A surface that mixes exposed aromatic rings with charged and polar side chains poses a double problem: a binder must cover the rings while replacing the hydrogen bonds that the polar groups would otherwise make with water. Such a site, built largely from helices and strands, occurs on transcription factor E from Candidatus Altarchaeota, and it was addressed here with a 63-residue minibinder. All structures and binding outcomes below came from computational prediction, and none was measured.

Target sequence (possibly a single domain): MNKFAKDILKESMSKDHVTVMEKLEEPKHDEDIAEALGVKATIVRTILNDLHSKGLVKYERTKNEKTGWYTYLWKKREEKLADYIRGYLNERSEALRHELALAKDGMIITCGCTNLSVDDAQDVGFLCEKCEGTFREFDSSEAIKKLDEEIARIEKLLKKA

Starting binder: QSLQEEIRRLLRENPDNPKVLIALAGALADMLDQVPADSEMGRFLGRAIQEAQDHLSDYAERQ

This is the structural model for those sequences.
Amino acid sequence: MNKFAKDILKESMSKDHVTVMEKLEEPKHDEDIAEALGVKATIVRTILNDLHSKGLVKYERTKNEKTGWYTYLWKKREEKLADYIRGYLNERSEALRHELALAKDGMIITCGCTNLSVDDAQDVGFLCEKCEGTFREFDSSEAIKKLDEEIARIEKLLKKA
Amino acid sequence: QSLQEEIRRLLRENPDNPKVLIALAGALADMLDQVPADSEMGRFLGRAIQEAQDHLSDYAERQ
């Protein structure tokens, strides 16, 4: 798994998910992964089931006829990784664009200690319950700038995906 | 939905009952053979088998 894919998977899920995916360069039983990492098998299975829900891994289930236990041989689905990355980045971009639209169109007012919508401020009589100050228009320009920068970062990543 | 909730209830109510857990794991495995493992029901069944076996392993450690 290349550095770009590792960085995105770490951002979208966790460092532990990347670590478990890296143990699947060859198919492995969950107990073997747990032994290699020095952690409980239940922790590894939680991570594997999260990855499975995203389509990034699959398993073959077998029954040990001597013990009656079911064992799971896990396999990485490398072919699904590009689709996952693109889907995550698109989803993130859509969420950020929605937040940006709210920041540009929302009327936020502030007393310096509390930020409220005009509707919420009406509920408290335009007087801050904490500082007793009056409300004035909140300058969203810094939030908008940060959102624009993050959207640009995501769009650049989508060109690499 | 009511089937998934019944399975959750059996797991919750029988953490120290190896006869029930063994029978449940077998029944869940039979059901999982009938659906795609990557379907919503398949993922639920796969996790439920794992949980039943975790309970059995915990029980065995206490013996």
């Amino acid at each position: 798994m290349n550095k770009f894919a590792k960085d995105i998977l770490k951002e979208s899920m966790s460092k532990d998910h990347v670590t478990v995916m890296e143990k699947l360069e060859e198919p492995k039983h969950d107990e073997d992964i747990a032994e290699a990492l020095g952690v409980k098998a239940t922790i590894v299975r939680t991570i594997l089931n999260d990855l499975h829900s995203k389509g990034l891994v699959k398993y073959e289930r077998t029954k040990n006829e001597k013990t009656g236990w079911y064992t799971y041989l896990w396999k990485k689905r490398e072919e699904k990784l590009a689709d996952y990355i693109r889907g995550y980045l698109n989803e993130r971009s859509e969420a950020l664009r929605h937040e940006l639209a709210l920041a540009k169109d929302g009327m936020i007012i502030t007393c310096g200690c509390t930020n409220l919508s005009v509707d919420d401020a009406q509920d408290v009589g335009f007087l801050c319950e904490k500082c007793e100050g009056t409300f004035r228009e909140f300058d969203s320009s810094e939030a908008i700038k940060k959102l624009d920068e993050e959207i640009a970062r995501i769009e650049k990543l989508l060109k690499k995906a | 939905q009511s089937l998934q909730e019944e399975i959750r209830r059996l797991l919750r109510e029988n953490p120290d009952n190896p006869k029930v857990l063994i029978a449940l794991a077998g029944a869940l495995a039979d059901m999982l053979d009938q659906v795609p493992a990557d379907s919503e029901m398949g993922r639920f069944l796969g996790r439920a088998i794992q949980e039943a076996q975790d309970h059995l392993s915990d029980y065995a450690e206490r013996q």

The binder presented its second and third helices to the site. Each step introduced mutations into the template, meaning the best binder so far, and was judged against it.

The first step, A25N+L32R+S57E, altered both helices. Binder Leu32 had rested against target Arg61, while Ala25 and Ser57 only grazed target Tyr70 and Trp69, respectively. Predicted affinity rose sharply, and the variant became the template. In a shifted pose, Asn25 hydrogen-bonded to the backbone of target Tyr70, Arg32 to target Asn49 and Tyr59, and Glu57 formed a salt bridge with target Arg45, despite lying near target Glu31. Binder Asp30 also gained a salt bridge to target Arg61. Better polar pairing probably helped, although no mutation could be credited individually.

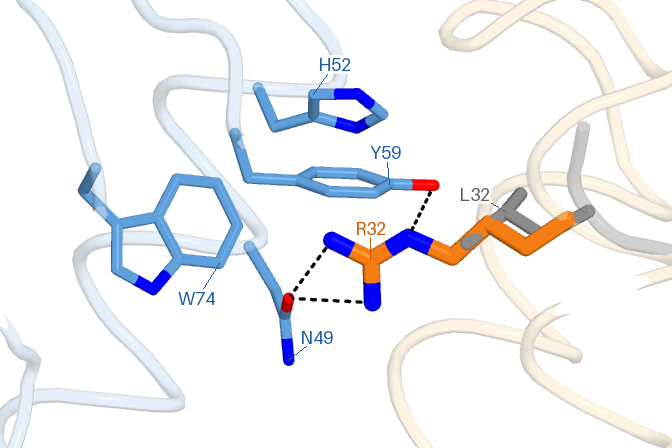
L32R near target Asn49, His52 and Tyr59, with the old binder laid onto the new pose (old side chain gray, new orange, target residues blue). In every panel, a dashed line is a polar contact in that particular model; a bond that most other predictions lack is treated as absent in the text.

In I22L+D30Q+Q53S, binder Ile22 had lain against target Trp69, Asp30 had paired with target Arg61, and Gln53 had contacted target Arg45 and Tyr72. The combination was predicted to weaken binding greatly and gave no reliable pose. Removing the carboxylate and shortening Gln53 were both plausible causes.

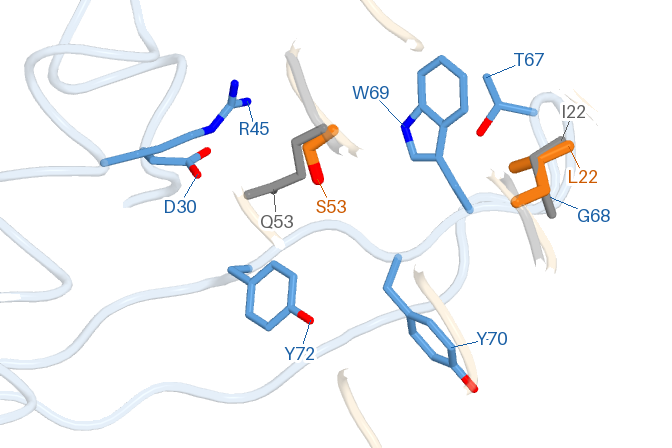
Q53S and I22L laid onto the template's pose, near target Arg45, Trp69 and Tyr72.

I22M+A29V+G46Q changed the same isoleucine, along with binder Ala29, which touched target Arg61, and Gly46, whose backbone hydrogen-bonded to target Asn49. This variant scored far below the template and could not be placed with confidence. Larger side chains at 29 and 46 may have obstructed the close approach of the helices.

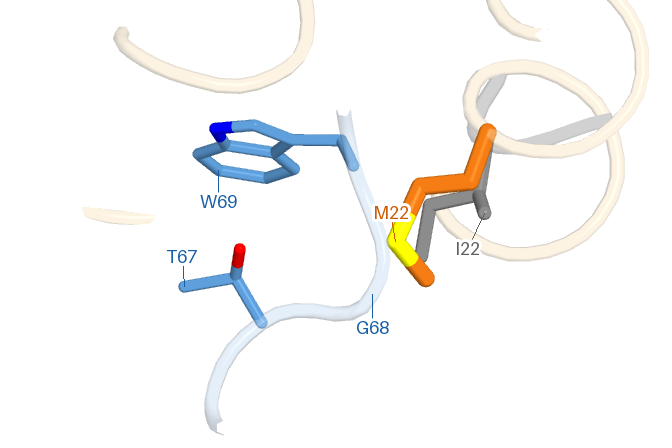
I22M laid onto the template's pose, beside target Thr67, Gly68 and Trp69.

E57D shortened the binder's helix 3 glutamate, which sat between an attractive target Arg45 and a repulsive Glu31. The mutation was computed to be unfavorable. The binder adopted a different pose, with Asp57 hydrogen-bonded to target His52 and Tyr59, suggesting that the original salt bridge needed glutamate's reach.

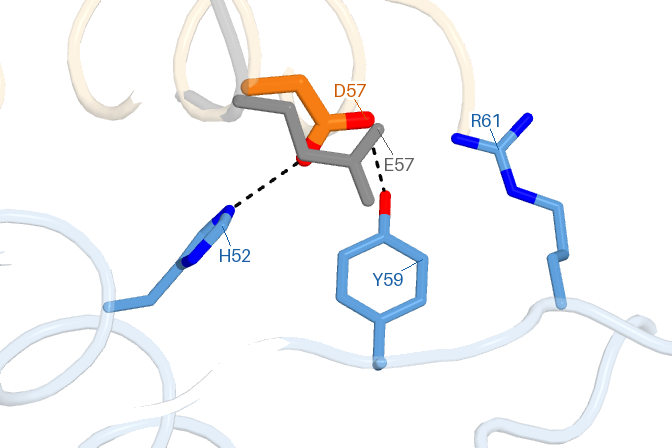
E57D near target His52, Tyr59 and Arg61, with the old binder laid onto the new pose.

R43F+A60I placed hydrophobic groups on helix 3, where binder Arg43 had leaned on target Ser53 and Ala60 had brushed target Trp69. The pair was predicted to destabilize the complex substantially. Ile60 settled against the tryptophan, but Phe43 made only glancing contact with target Asp50 and Ser53, and binder Arg32 traded its hydrogen bond to target Tyr59 for one to His52. A phenyl ring may have suited this polar patch poorly.

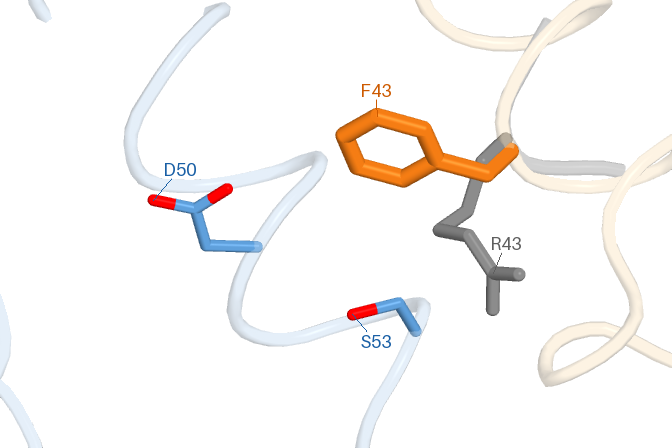
R43F beside target Asp50 and Ser53.

Q53D put an acid in place of the binder glutamine lying against target Arg45 and Tyr72. Predicted affinity fell steeply. Asp53 did form a salt bridge with that arginine and hydrogen bonds to target Tyr72 and Tyr59, but in a different pose. As with the earlier serine, a shorter side chain may have failed to support the template's arrangement.

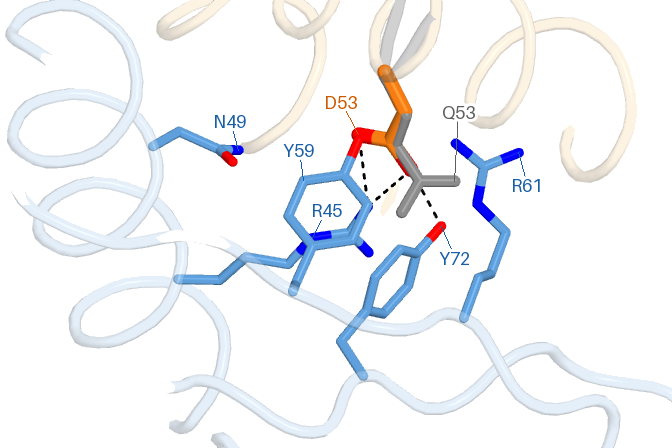
Q53D near target Arg45, Tyr59 and Tyr72, with the old binder laid onto the new pose.

I22R replaced the binder's helix 2 isoleucine, the neighbor of target Trp69, and scored below the template. Arg22 kept that contact, reached target Gly68 and hydrogen-bonded to the backbone of target Thr67. The contacts alone did not explain the decline.

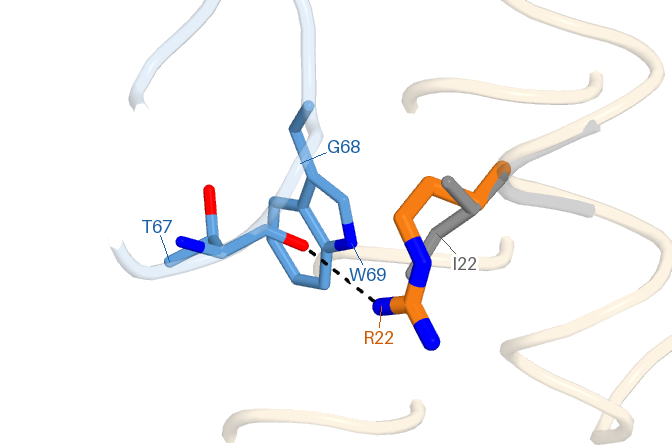
I22R beside target Thr67, Gly68 and Trp69.

The next step was D30Y+R32M+L56W. Binder Asp30 had paired with target Arg61, Arg32 had bonded to target Asn49 and Tyr59, and Leu56 had touched target Trp69. Binding was predicted to be much weaker, with no dependable pose. The loss of both charged groups probably mattered, though the bulk of Trp56 could also have interfered.

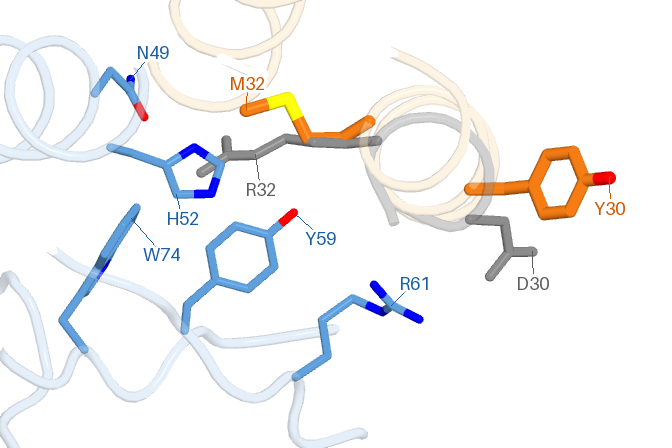
R32M and D30Y near target Asn49, Tyr59 and Arg61.

R32H changed only the binder arginine that bridged target Asn49 and Tyr59. It was predicted to weaken binding. His32 still bonded to the tyrosine but no longer to the asparagine. Binder Asp33 lost its links to target Tyr59 and Arg61, and Asn25 switched from the target Tyr70 backbone to Tyr72. Arginine's length and multiple donors apparently helped organize the surrounding network.

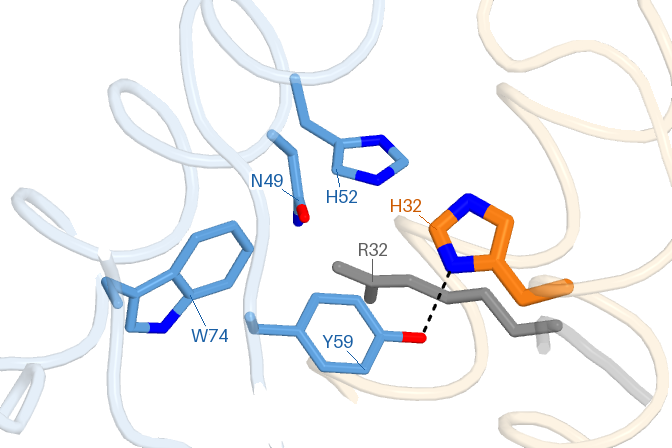
R32H near target Asn49, His52 and Tyr59.

A37P+E51R combined a change at binder Ala37, a loop residue touching target His52, with one at Glu51, which had no persistent target contact. The pair was computed to be favorable and was carried forward. Pro37 stayed against the histidine, and Arg51 likewise made no lasting contact. Loop stiffening or the altered charge might have been responsible, but the contacts did not reveal which.

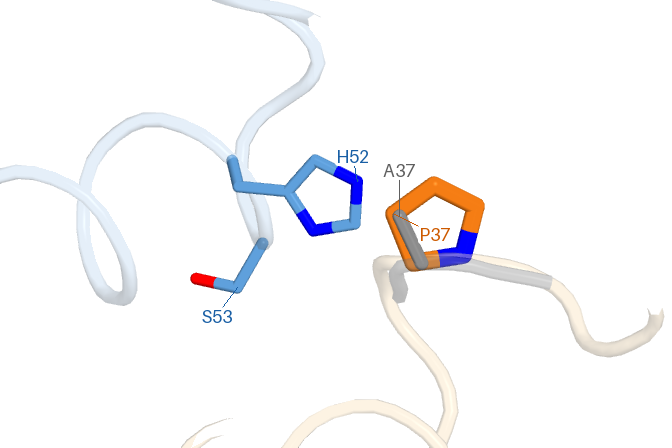
A37P beside target His52 and Ser53.

D33E lengthened the binder's helix 2 aspartate, which hydrogen-bonded to target Tyr59 and paired with target Arg61. The variant scored far below the template, and its placement was uncertain. Since the charge was unchanged, the extra methylene presumably put the carboxylate out of register with its partners.

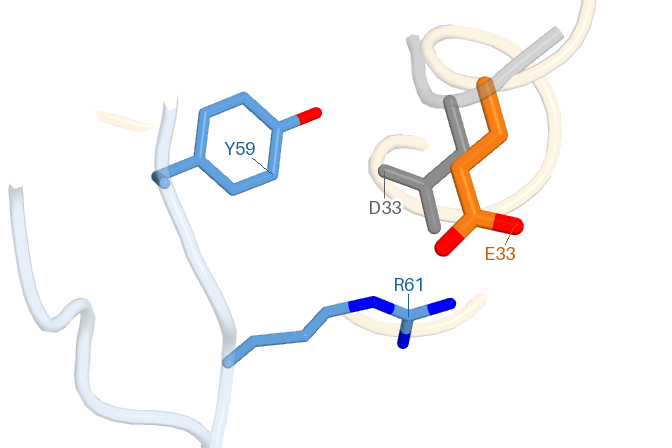
D33E laid onto the template's pose, near target Tyr59 and Arg61.

A29G removed the binder methyl group that had rested against target Arg61 and Tyr72. It was predicted to strengthen binding, and the template was updated. Gly29 only skimmed those residues, while binder Asn25 gained contact with target Trp69 and Gln53 lost contact with target Tyr72. Glycine usually costs helix stability, but here it may have let helix 2 seat more comfortably.

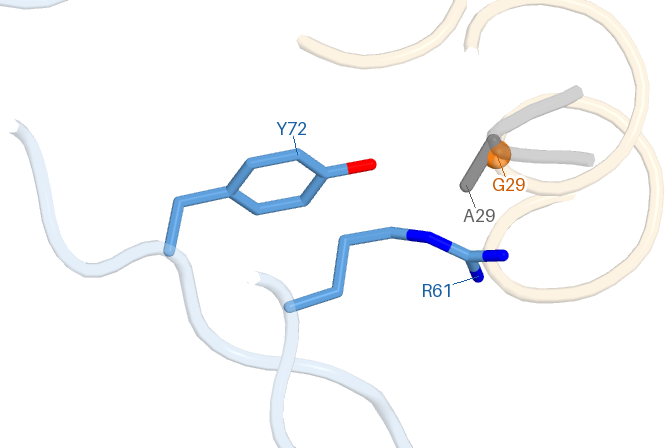
A29G beside target Arg61 and Tyr72.

G26S+G29E added side chains where binder Gly26 had lightly touched target Arg61 and Tyr70, and Gly29 target Arg61 and Tyr72. Predicted affinity dropped markedly, and no credible pose emerged. Although glutamate could in principle pair with the arginine, this face probably lacked room, consistent with the earlier variant containing Val29.

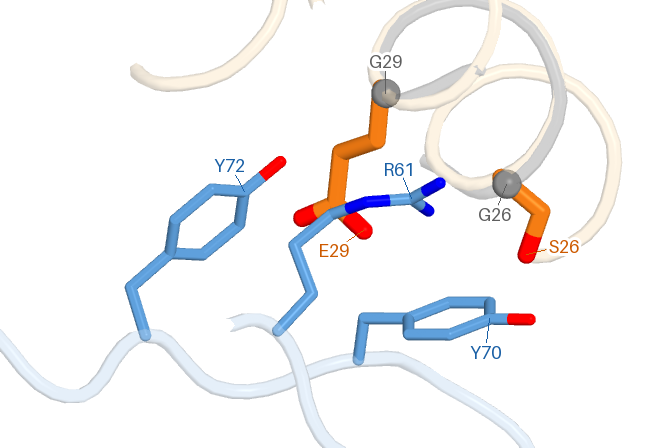
G26S and G29E laid onto the template's pose, near target Arg61, Tyr70 and Tyr72.

N25L removed the binder amide that lay against target Trp69 and Tyr70 and bonded to the latter's backbone. The change was computed to be strongly unfavorable. The pose changed, with Leu25 contacting target Thr134, outside the original site. Leucine is similar in size but has no polar side-chain group, so the hydrogen bond had probably helped locate the binder.

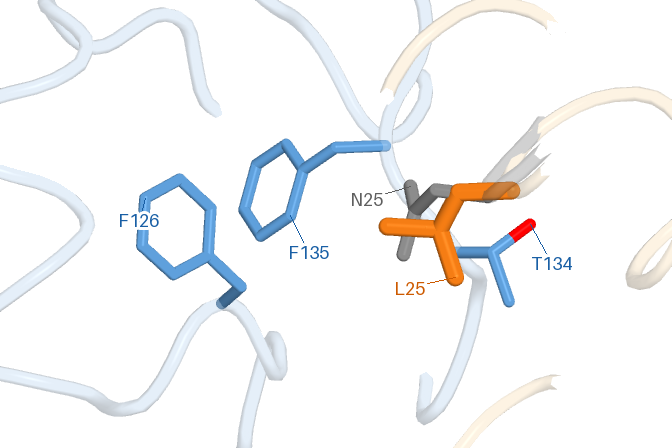
N25L near target Phe126, Thr134 and Phe135, with the old binder laid onto the new pose.

In R32I+P37N, binder Arg32 had by now been bonded to target Asn49 and His52 while lying along Tyr59, and Pro37 had touched target His52. The pair was predicted to destabilize the complex severely, leaving no trustworthy pose. Loss of the arginine was a likely contributor, as every replacement for it had fared poorly.

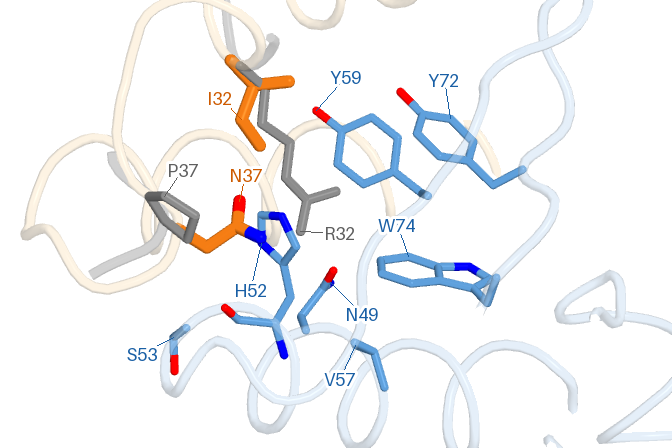
R32I and P37N laid onto the template's pose, near target Asn49, His52 and Tyr59.

D30W+Q50K+L56I altered binder Asp30, paired with target Arg61; Gln50, hydrogen-bonded to target Thr42, Thr46 and Asn49; and Leu56, against target Trp69. It scored far below the template, without a well-defined pose. Tryptophan could not keep the salt bridge, and lysine would bring positive charge close to target Arg45, but these effects were not separated.

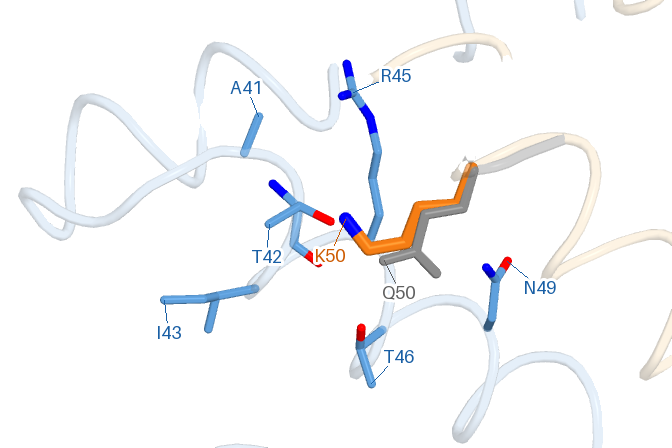
Q50K laid onto the template's pose, near target Thr42, Arg45, Thr46 and Asn49.

The best design therefore carried A25N+A29G+L32R+A37P+S57E+E51R. It scored far above the starting binder, and its interface was predicted with confidence.

Final binder: QSLQEEIRRLLRENPDNPKVLIALNGALGDMRDQVPPDSEMGRFLGRAIQRAQDHLEDYAERQ

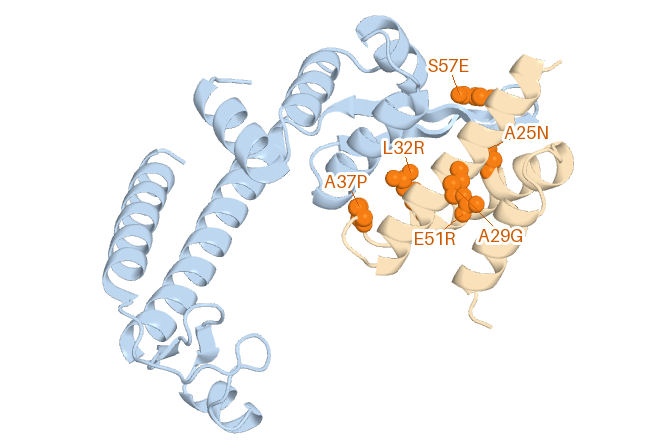
The final complex, with the target pale blue, the binder pale orange and side chains differing from the start as orange spheres.

Overall, the predictions favored polar groups of the proper reach. On binder helix 2, these were Asn25 for the target Tyr70 backbone, Arg32 for target Asn49, His52 and Tyr59, and Asp30 and Asp33 for target Arg61. On helix 3, Gln53, Asp54 and Glu57 surrounded target Arg45, while Gln50 bonded to the neighboring threonines and asparagine. Binder Ile22 and Leu56 covered target Trp69, and Ile49 met target Tyr72. Glycine was preferred at binder position 29 and retained at 26 and 46. Single mutations supported the choices at 22, 25, 29, 32, 33, 53 and 57; the others rested on combined changes or modelled contacts alone. The predictions disfavored crowding the glycines, replacing hydrogen-bonding side chains with hydrophobic ones, and changing the length of the acid at 33 or 57, even with its charge preserved.